# Exploring an antibody interface on a DUF5675 protein

The surface this antibody covers runs from an exposed β-strand, across a helical face, to the neighboring loops. It belongs to a DUF5675 domain-containing protein from Planctomycetota, and the sequence shown may be just one domain of it.

Target: MAAVTKNYRVDGRDDYTLTYQKKWNGTYEIHCSRHPHNPQSRSMNDCHLGSDGKVCVASGKEPRSLDKAKAIGMAFAEGYSHYVRTGIFPNGAKRVNV

Starting antibody Fv: VH: QVQLVQSGAEVKKPGSSVKVSCKASGGTSLSSRFSWVRQAPGQGLEWMGWIIRVIDQANYAQKFQGRVIITADESSNTAYMELNSLKSEDTAVYYCAKTTGLIEDLDTGTKYTYSTIWGQGTMVTVSS VL: DIVLTQTPLSLPVSLGDQASISCRSSQSLDYNDGYTYLHWYLQKPGQSPKLLIYKVSNRASGVPDRFSGSGSGTDFTLKISRVEAEDLGVYFCSQEFGLPPITFGAGTKLELK

A model of the two together, with the target as the first chain:
Amino acid sequence: MAAVTKNYRVDGRDDYTLTYQKKWNGTYEIHCSRHPHNPQSRSMNDCHLGSDGKVCVASGKEPRSLDKAKAIGMAFAEGYSHYVRTGIFPNGAKRVNV
Amino acid sequence: QVQLVQSGAEVKKPGSSVKVSCKASGGTSLSSRFSWVRQAPGQGLEWMGWIIRVIDQANYAQKFQGRVIITADESSNTAYMELNSLKSEDTAVYYCAKTTGLIEDLDTGTKYTYSTIWGQGTMVTVSS
Amino acid sequence: DIVLTQTPLSLPVSLGDQASISCRSSQSLDYNDGYTYLHWYLQKPGQSPKLLIYKVSNRASGVPDRFSGSGSGTDFTLKISRVEAEDLGVYFCSQEFGLPPITFGAGTKLELK
Repeated sequence: MAAVTKNYRVDGRDDYTLTYQKKWNGTYEIHCSRHPHNPQSRSMNDCHLGSDGKVCVASGKEPRSLDKAKAIGMAFAEGYSHYVRTGIFPNGAKRVNV
Repeated sequence: QVQLVQSGAEVKKPGSSVKVSCKASGGTSLSSRFSWVRQAPGQGLEWMGWIIRVIDQANYAQKFQGRVIITADESSNTAYMELNSLKSEDTAVYYCAKTTGLIEDLDTGTKYTYSTIWGQGTMVTVSS
Repeated sequence: DIVLTQTPLSLPVSLGDQASISCRSSQSLDYNDGYTYLHWYLQKPGQSPKLLIYKVSNRASGVPDRFSGSGSGTDFTLKISRVEAEDLGVYFCSQEFGLPPITFGAGTKLELK
């Protein structure tokens, strides 16, 4: 049981390739190998994507099923598409009041 | 079909707190953005805040900053809204809403339209 | 915060009439990503709101084609080509201009004359 790779298009314009890799401890990692260009901060805290292409998931919240991993991956893709254009990840990385 | 079922109506005294739950059931969600919106009797809709559970981060309207806490429990698929220091003007119906964006699975051709699904509402009455 | 002003606040109609509801934003809702984050909801008495139109002109699933949305910048319109009894209720515009806070218009009550 190695990995599952999925291809998505967000808002009819942004293409993503996400790989859901099951680990020996039963959790999934999510790796993004294709995404739109990011002209904003590449800090993991801002864009939720590590320099190695790993989608950031809160410690202790790692998915233990493929269905949950896919839900996280698709939520990441939607947020990232918004972030690369606005500098704001929809779930709370707001910069307007700084 | 995804359904959002909220906890029952509550009657509270000024100065107390309320915690409303919102349980998602049915269907597979593509994203998990939970918003809380309230509606005072005879009034319009007022956004309170949201949470995206995958990164466990909430965002609040300035009016409620410091009084509202929005959380989520992935294991029970439930979101919570807690409003503290209640006043009579907090009397309202409180709704949770789950929003998904437009995304296409290029491998299967499945398209997931933008949608927002609302819970049935929870009446909170604040009276002495 | 972005203020949304709806007109009229009450819109009396006869069944079969065309109805038109305006939503004006205190600032442009056109974003630098080429999208406009303006949505429309219908709330019937005793019910939660339901999404009708997202991003100005896109009908939500199951919404009949007699509903249409248009506009750009600060001025937006919801049109109902032929009002039916199930269309009665309060219509809200809302914006999520890519940023919190989300705000709503005060509502337009579509009601029988």

Numbering is sequential along each chain and follows no antibody scheme. All structures and binding outcomes here are computed, and none has been tested experimentally.

Initially, heavy CDR-H3 lies along the target's strand, CDR-H2 reaches target I72 and N91, and light CDR-L1 meets target R13, R85 and T86. Each variant is built on, and compared with, the baseline: the best design so far.

## The strand edge and flanking loops

Problem: What happens with heavy L102E and E104W in CDR-H3, plus light G98N in CDR-L3?

Solution: The model finds this variant more likely to bind, and it becomes the baseline. Both heavy positions keep their backbone hydrogen bonds, 102 with target D11 and 104 with target R9. Tryptophan adds packing on R9, a plausible benefit of laying an aromatic ring against arginine, while heavy E102 trades leucine's packing for a like charge near D11. Light N98 loses glycine's faint touch on target H82. The pose also shifts, so no single mutation can take the credit.

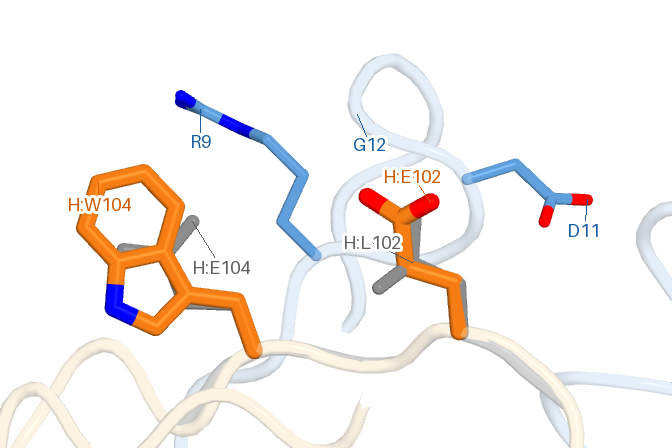
Heavy L102E and E104W beside target R9, D11 and G12, with old side chains gray, new ones orange and target residues blue. Dashes in these pictures mark polar contacts in a single prediction; the text goes by what most predictions agree on, which may be fewer bonds.

Problem: How does heavy Q57S, in CDR-H2, fare?

Solution: Predicted binding is about the same, and the baseline stays. Serine packs on target N91 as glutamine does, suggesting that this contact needs no long side chain.

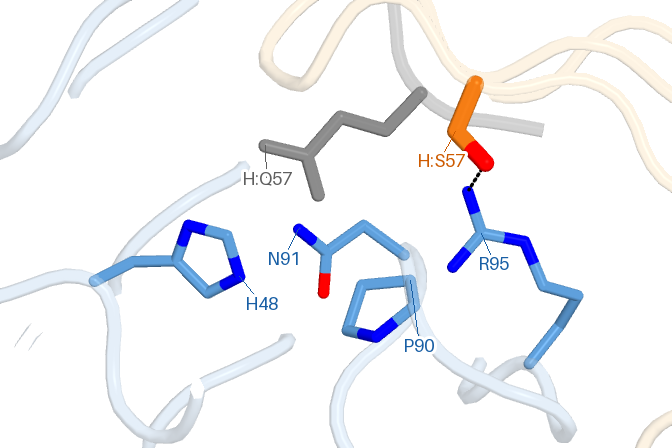
Heavy Q57S with target H48, P90, N91 and R95.

Problem: What does light N32R do in CDR-L1?

Solution: It makes the antibody more likely to bind, by the model, and is carried forward. Asparagine has no steady target contact in the baseline, and arginine only grazes target R85, another positive residue. These contacts do not explain the gain.

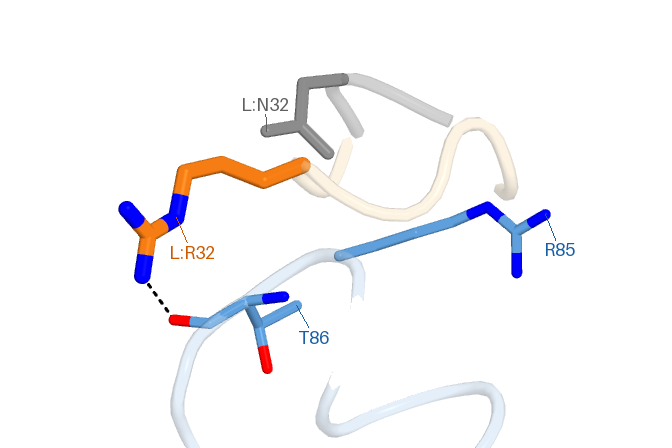
Light N32R near target R85 and T86, with the old binder overlaid on the new pose.

Problem: What follows from heavy I52K in CDR-H2, light Y35H in CDR-L1 and light L99M in CDR-L3?

Solution: This variant is much less likely to bind in the model, and is discarded. Heavy K52 still packs on target N91, but brings a charge to a previously hydrophobic position. Light H35 keeps packing on target D11 and R13, exchanging tyrosine's hydrogen bond to the D11 backbone for one to R13. Light M99 gains packing on target P90. Elsewhere, heavy D56 loses its salt bridge to target K61. The new charge or the shorter ring could be costly, but neither is tested alone.

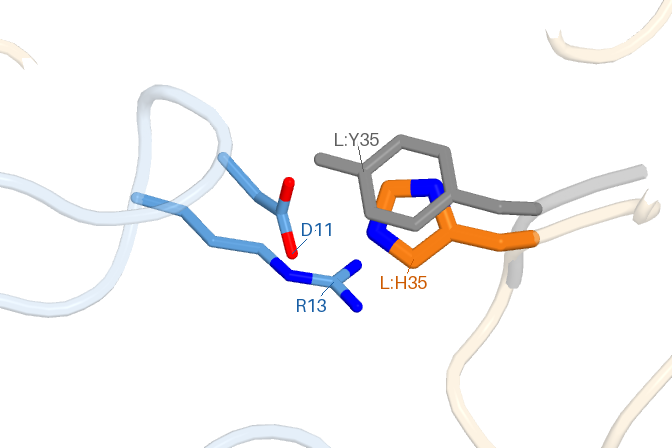
Light Y35H beside target D11 and R13.

## The helical face and the light-chain rim

Problem: What comes of heavy L30I in CDR-H1 with light Y31W in CDR-L1?

Solution: The modeled chance of binding holds level, so neither is kept. Heavy I30 packs on target M74, whereas leucine only brushes target A71. Light W31 retains packing on target T86 and adds packing and a hydrogen bond to target R85, at its backbone. Extra contacts need not improve a design.

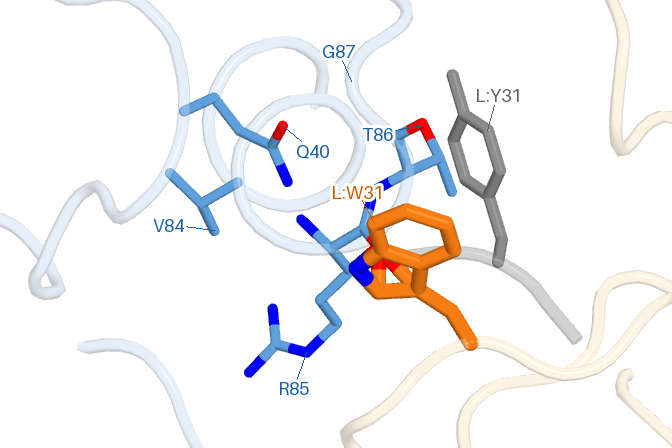
Light Y31W with target Q40, V84, R85, T86 and G87, the old binder overlaid on the new pose.

Problem: And heavy L30T with light G34D, in the same loops?

Solution: Binding becomes more likely, by the model, and both join the baseline. Heavy T30 swaps a faint touch on target A71 for one on M74. Light D34 has no steady contact, where glycine grazes target R13. Heavy S31 loses packing on A71, and heavy G101 loses its backbone hydrogen bond to target E78. The contacts leave this improvement unexplained.

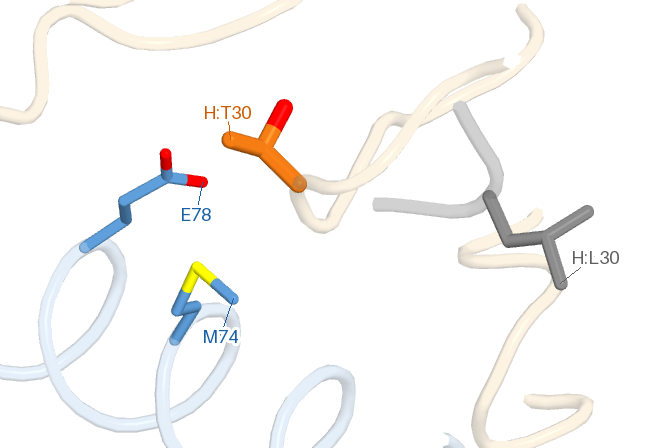
Heavy L30T near target M74 and E78, with the old binder overlaid on the new pose.

## CDR-H3 and the surrounding contacts

Problem: What is the effect of heavy I103G in CDR-H3 with light P100V in CDR-L3?

Solution: The model rates the pair much less likely to bind, and the baseline stands. Heavy I103 packs on target Y8, V10 and M74, a hydrophobic patch joining strand and helix; glycine merely skims target R9 and V10. Light position 100 has no steady contact either way. Salt bridges from heavy D56 to target K61 and light D33 to target R85 also disappear. Uncovering the patch is the likeliest cause, though losing proline could alter CDR-L3.

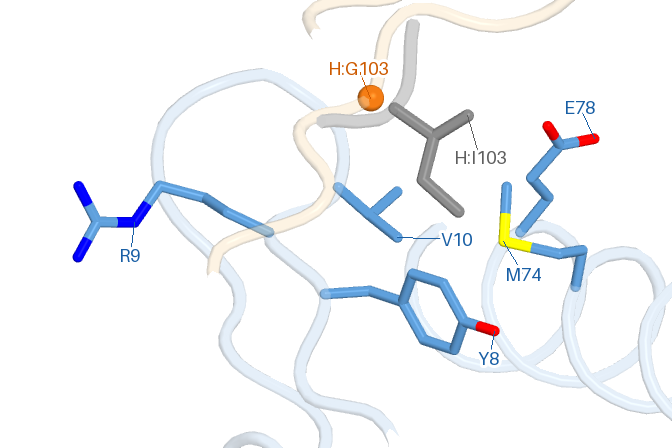
Heavy I103G with target Y8, R9, V10, M74 and E78.

Problem: What do light D33E in CDR-L1 and light F97Q in CDR-L3 change?

Solution: They leave the predicted likelihood of binding much as it is, and are set aside. Light D33 forms salt bridges with target R13 and R85; the longer glutamate keeps only the R13 bridge and packs there. Light Q97 packs on target T86 just as phenylalanine does. Either acid appears to suit this positive rim.

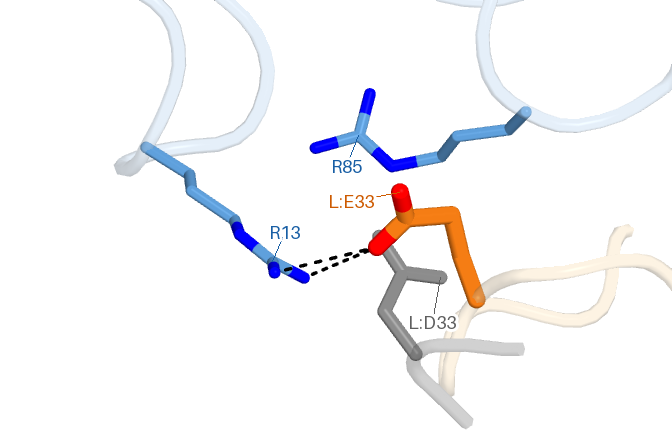
Light D33E beside target R13 and R85.

Problem: How does light E96F, in CDR-L3, compare?

Solution: The model sees no real difference, so glutamate stays. Both residues graze target H82, and phenylalanine also brushes target P90. The position seems too peripheral for the ring to pack usefully.

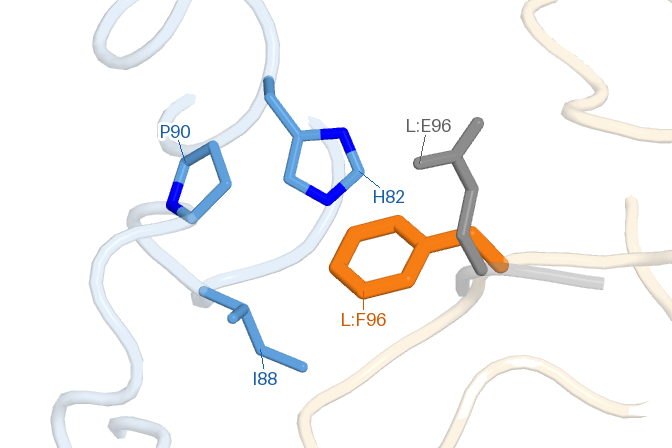
Light E96F near target H82, I88 and P90.

Problem: What happens with heavy G101R in CDR-H3?

Solution: This variant is about as likely to bind, by the model, and is not adopted. Glycine only just reaches target E78, while arginine packs on it and forms a salt bridge with target D11. The charges match, but the cost of ordering and desolvating a long side chain may cancel the benefit.

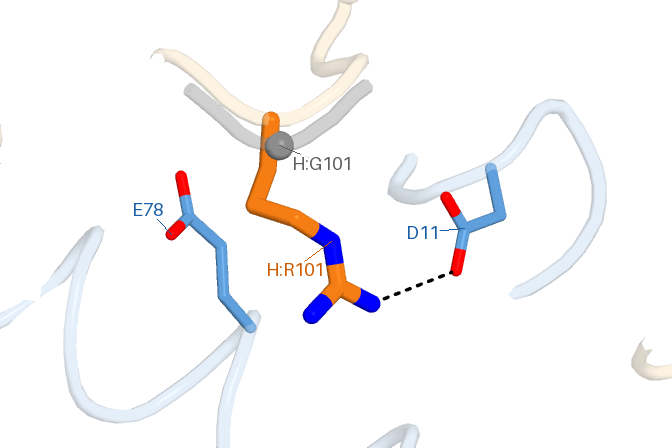
Heavy G101R with target D11 and E78.

Problem: What about heavy N59W in CDR-H2?

Solution: Predicted binding hardly moves, and the baseline is retained. Tryptophan packs on target N91 and G92, replacing asparagine's faint contacts with target P90 and A93. Meanwhile heavy V54 loses packing on target K68, so one contact may offset another.

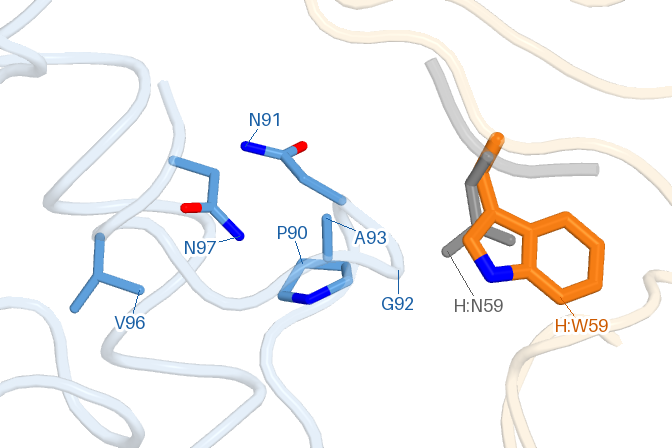
Heavy N59W beside target P90, N91, G92, A93, V96 and N97.

## CDR-H1 against the helix

Problem: How do heavy S29P and S31F, both in CDR-H1, affect the design?

Solution: Together they make binding more likely in the model, giving a new baseline. Heavy F31 extends serine's packing on target M74 and A75 to A71, covering a nonpolar stretch of helix. Heavy position 29 has no steady contact before or after, though proline may stiffen the loop. Light Y35 also moves its packing from target D11 and R13 to H82 and T86. Any of these could contribute.

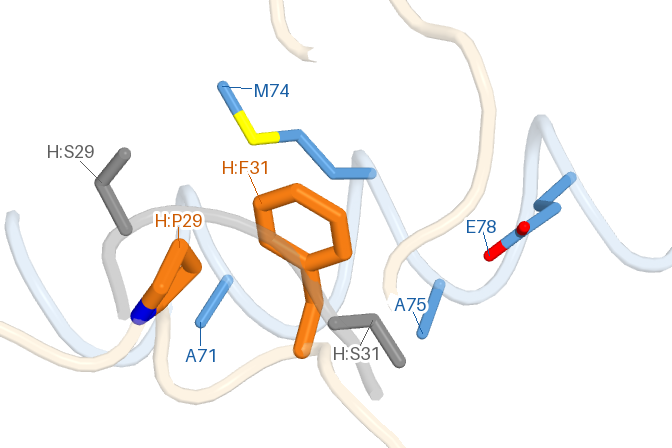
Heavy S31F and S29P with target A71, M74, A75 and E78.

Problem: What results from reversing one of those mutations, with heavy F31S, alongside light P101S in CDR-L3?

Solution: The modeled likelihood of binding is essentially unchanged, and the baseline stays. Heavy S31 gives up target A71, keeps M74 and A75, and hydrogen-bonds to target E78. Light position 101 has no steady contact with either residue. Phenylalanine therefore looks dispensable here, perhaps because a polar contact can substitute for some packing.

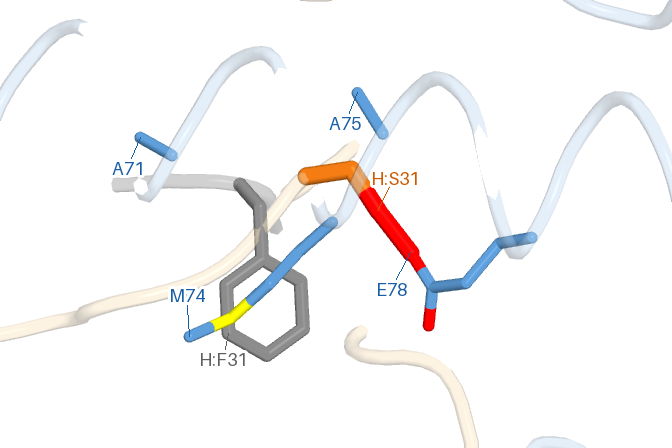
Heavy F31S beside target A71, M74, A75 and E78.

## Between the strand and the helix

Problem: What do heavy W50V in CDR-H2 and heavy I103K in CDR-H3 do?

Solution: By the model, this variant is less likely to bind, and it is dropped. Valine loses tryptophan's packing on target P90 and only grazes N91. Heavy K103 keeps target M74 and gains a salt bridge with E78, but loses Y8. Lost hydrophobic packing may outweigh the new charge pair, which would agree with the glycine variant at 103, although heavy W50V could be responsible too.

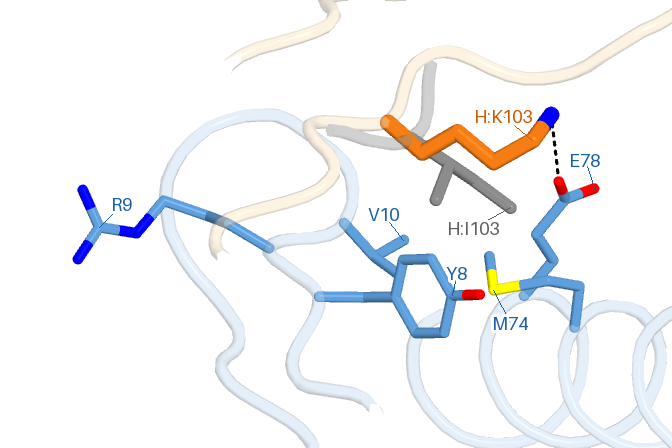
Heavy I103K with target Y8, R9, V10, M74 and E78.

Problem: How does heavy T100L, in CDR-H3, turn out?

Solution: The antibody becomes much less likely to bind, according to the model, so threonine stays. Both side chains only brush target E78, which explains little. Farther away, heavy Q57 loses its hydrogen bond to the backbone of target N91, and light Y35 returns from target H82 and T86 to D11 and R13. The small, polar threonine may support the loop's shape in a way leucine cannot.

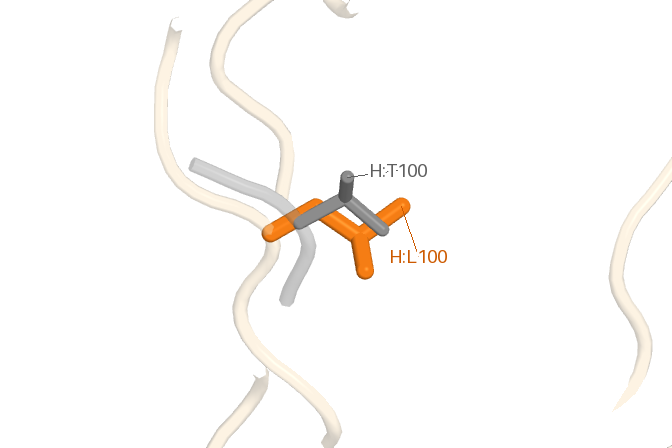
Heavy T100L, with no target residue close enough to be drawn.

Problem: What is the effect of light D30V and Y37L, both in CDR-L1?

Solution: The model puts this variant level with the baseline, which remains. Light position 30 makes no steady contact either way. Light L37 loses tyrosine's hydrogen bond to target D11 and just touches target H82, suggesting that this bond is expendable.

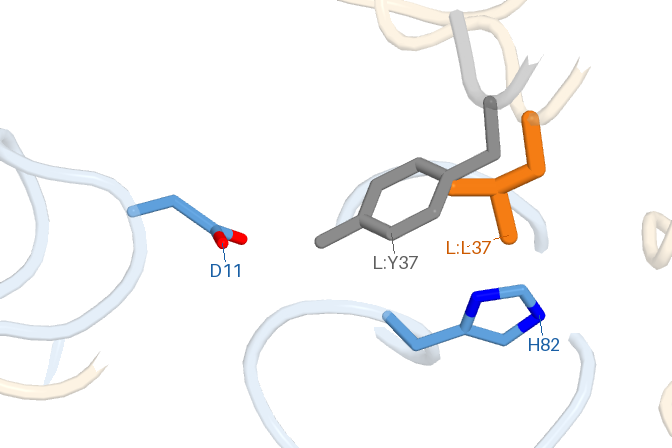
Light Y37L near target D11 and H82.

Problem: What happens when heavy F31S and light Y37L are combined with heavy W104I in CDR-H3?

Solution: Binding is predicted to be about as likely as before, and none is kept. Heavy S31 retains target A75 but loses A71 and M74, and light L37 again gives up the bond to target D11. Heavy I104 preserves the backbone hydrogen bond with target R9, so that pairing does not appear to need tryptophan. Light D33 gains a salt bridge to target R13, which may offset the losses.

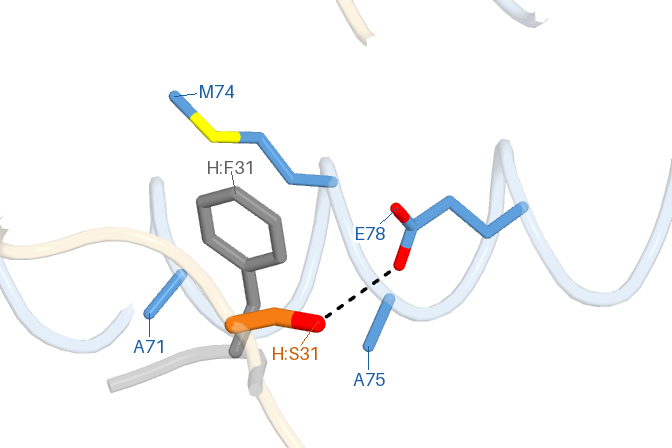
Heavy F31S with target A71, M74, A75 and E78.

## What this target wants from a binder

The best design carries heavy S29P, L30T, S31F, L102E and E104W, with light N32R, G34D and G98N. By the model, it is much more likely to bind than the starting antibody, and its interface is confidently predicted.

Final antibody Fv: VH: QVQLVQSGAEVKKPGSSVKVSCKASGGTPTFSRFSWVRQAPGQGLEWMGWIIRVIDQANYAQKFQGRVIITADESSNTAYMELNSLKSEDTAVYYCAKTTGEIWDLDTGTKYTYSTIWGQGTMVTVSS VL: DIVLTQTPLSLPVSLGDQASISCRSSQSLDYRDDYTYLHWYLQKPGQSPKLLIYKVSNRASGVPDRFSGSGSGTDFTLKISRVEAEDLGVYFCSQEFNLPPITFGAGTKLELK

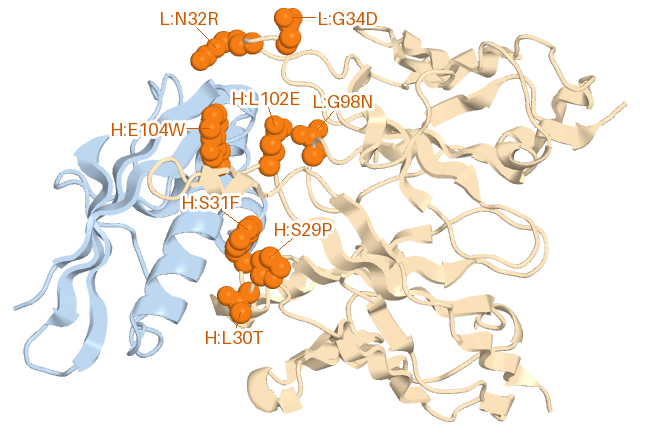
The whole final complex, with the target pale blue, the binder pale orange and side chains that differ from the start as orange spheres.

The predictions favor a CDR-H3 that pairs with the target's strand, backbone to backbone: heavy 102, 104 and 106 with target D11, R9 and N7. Side chains can vary at heavy 102 and 104. Acidic heavy D105 and D107 complement target K6, though neither is varied here.

They also favor hydrophobic cover, with heavy I103 on target Y8 and M74, heavy W50 on target P90 and heavy I52 on target N91. Support for these comes from combined mutations. Heavy V54 and F31 cover the helix around target A71, although serine is tolerated at heavy 31.

At the polar rim, the modeled interface pairs an acid at light 33 with target R13 or R85, light K55 with target D11, and heavy R33 with target E78. Light Y35 packs on target H82, R85 and T86. Arginine is favored over asparagine at light 32, for unclear reasons.

The predictions argue against leucine at heavy 100 and, less directly, against glycine or lysine at heavy 103, valine at heavy 50, and the combination of heavy I52K with light Y35H and L99M. Added bulk at heavy 59, heavy 101 or light 96 brings no predicted gain, so preserving the strand pairing and hydrophobic packing looks more useful than collecting extra contacts.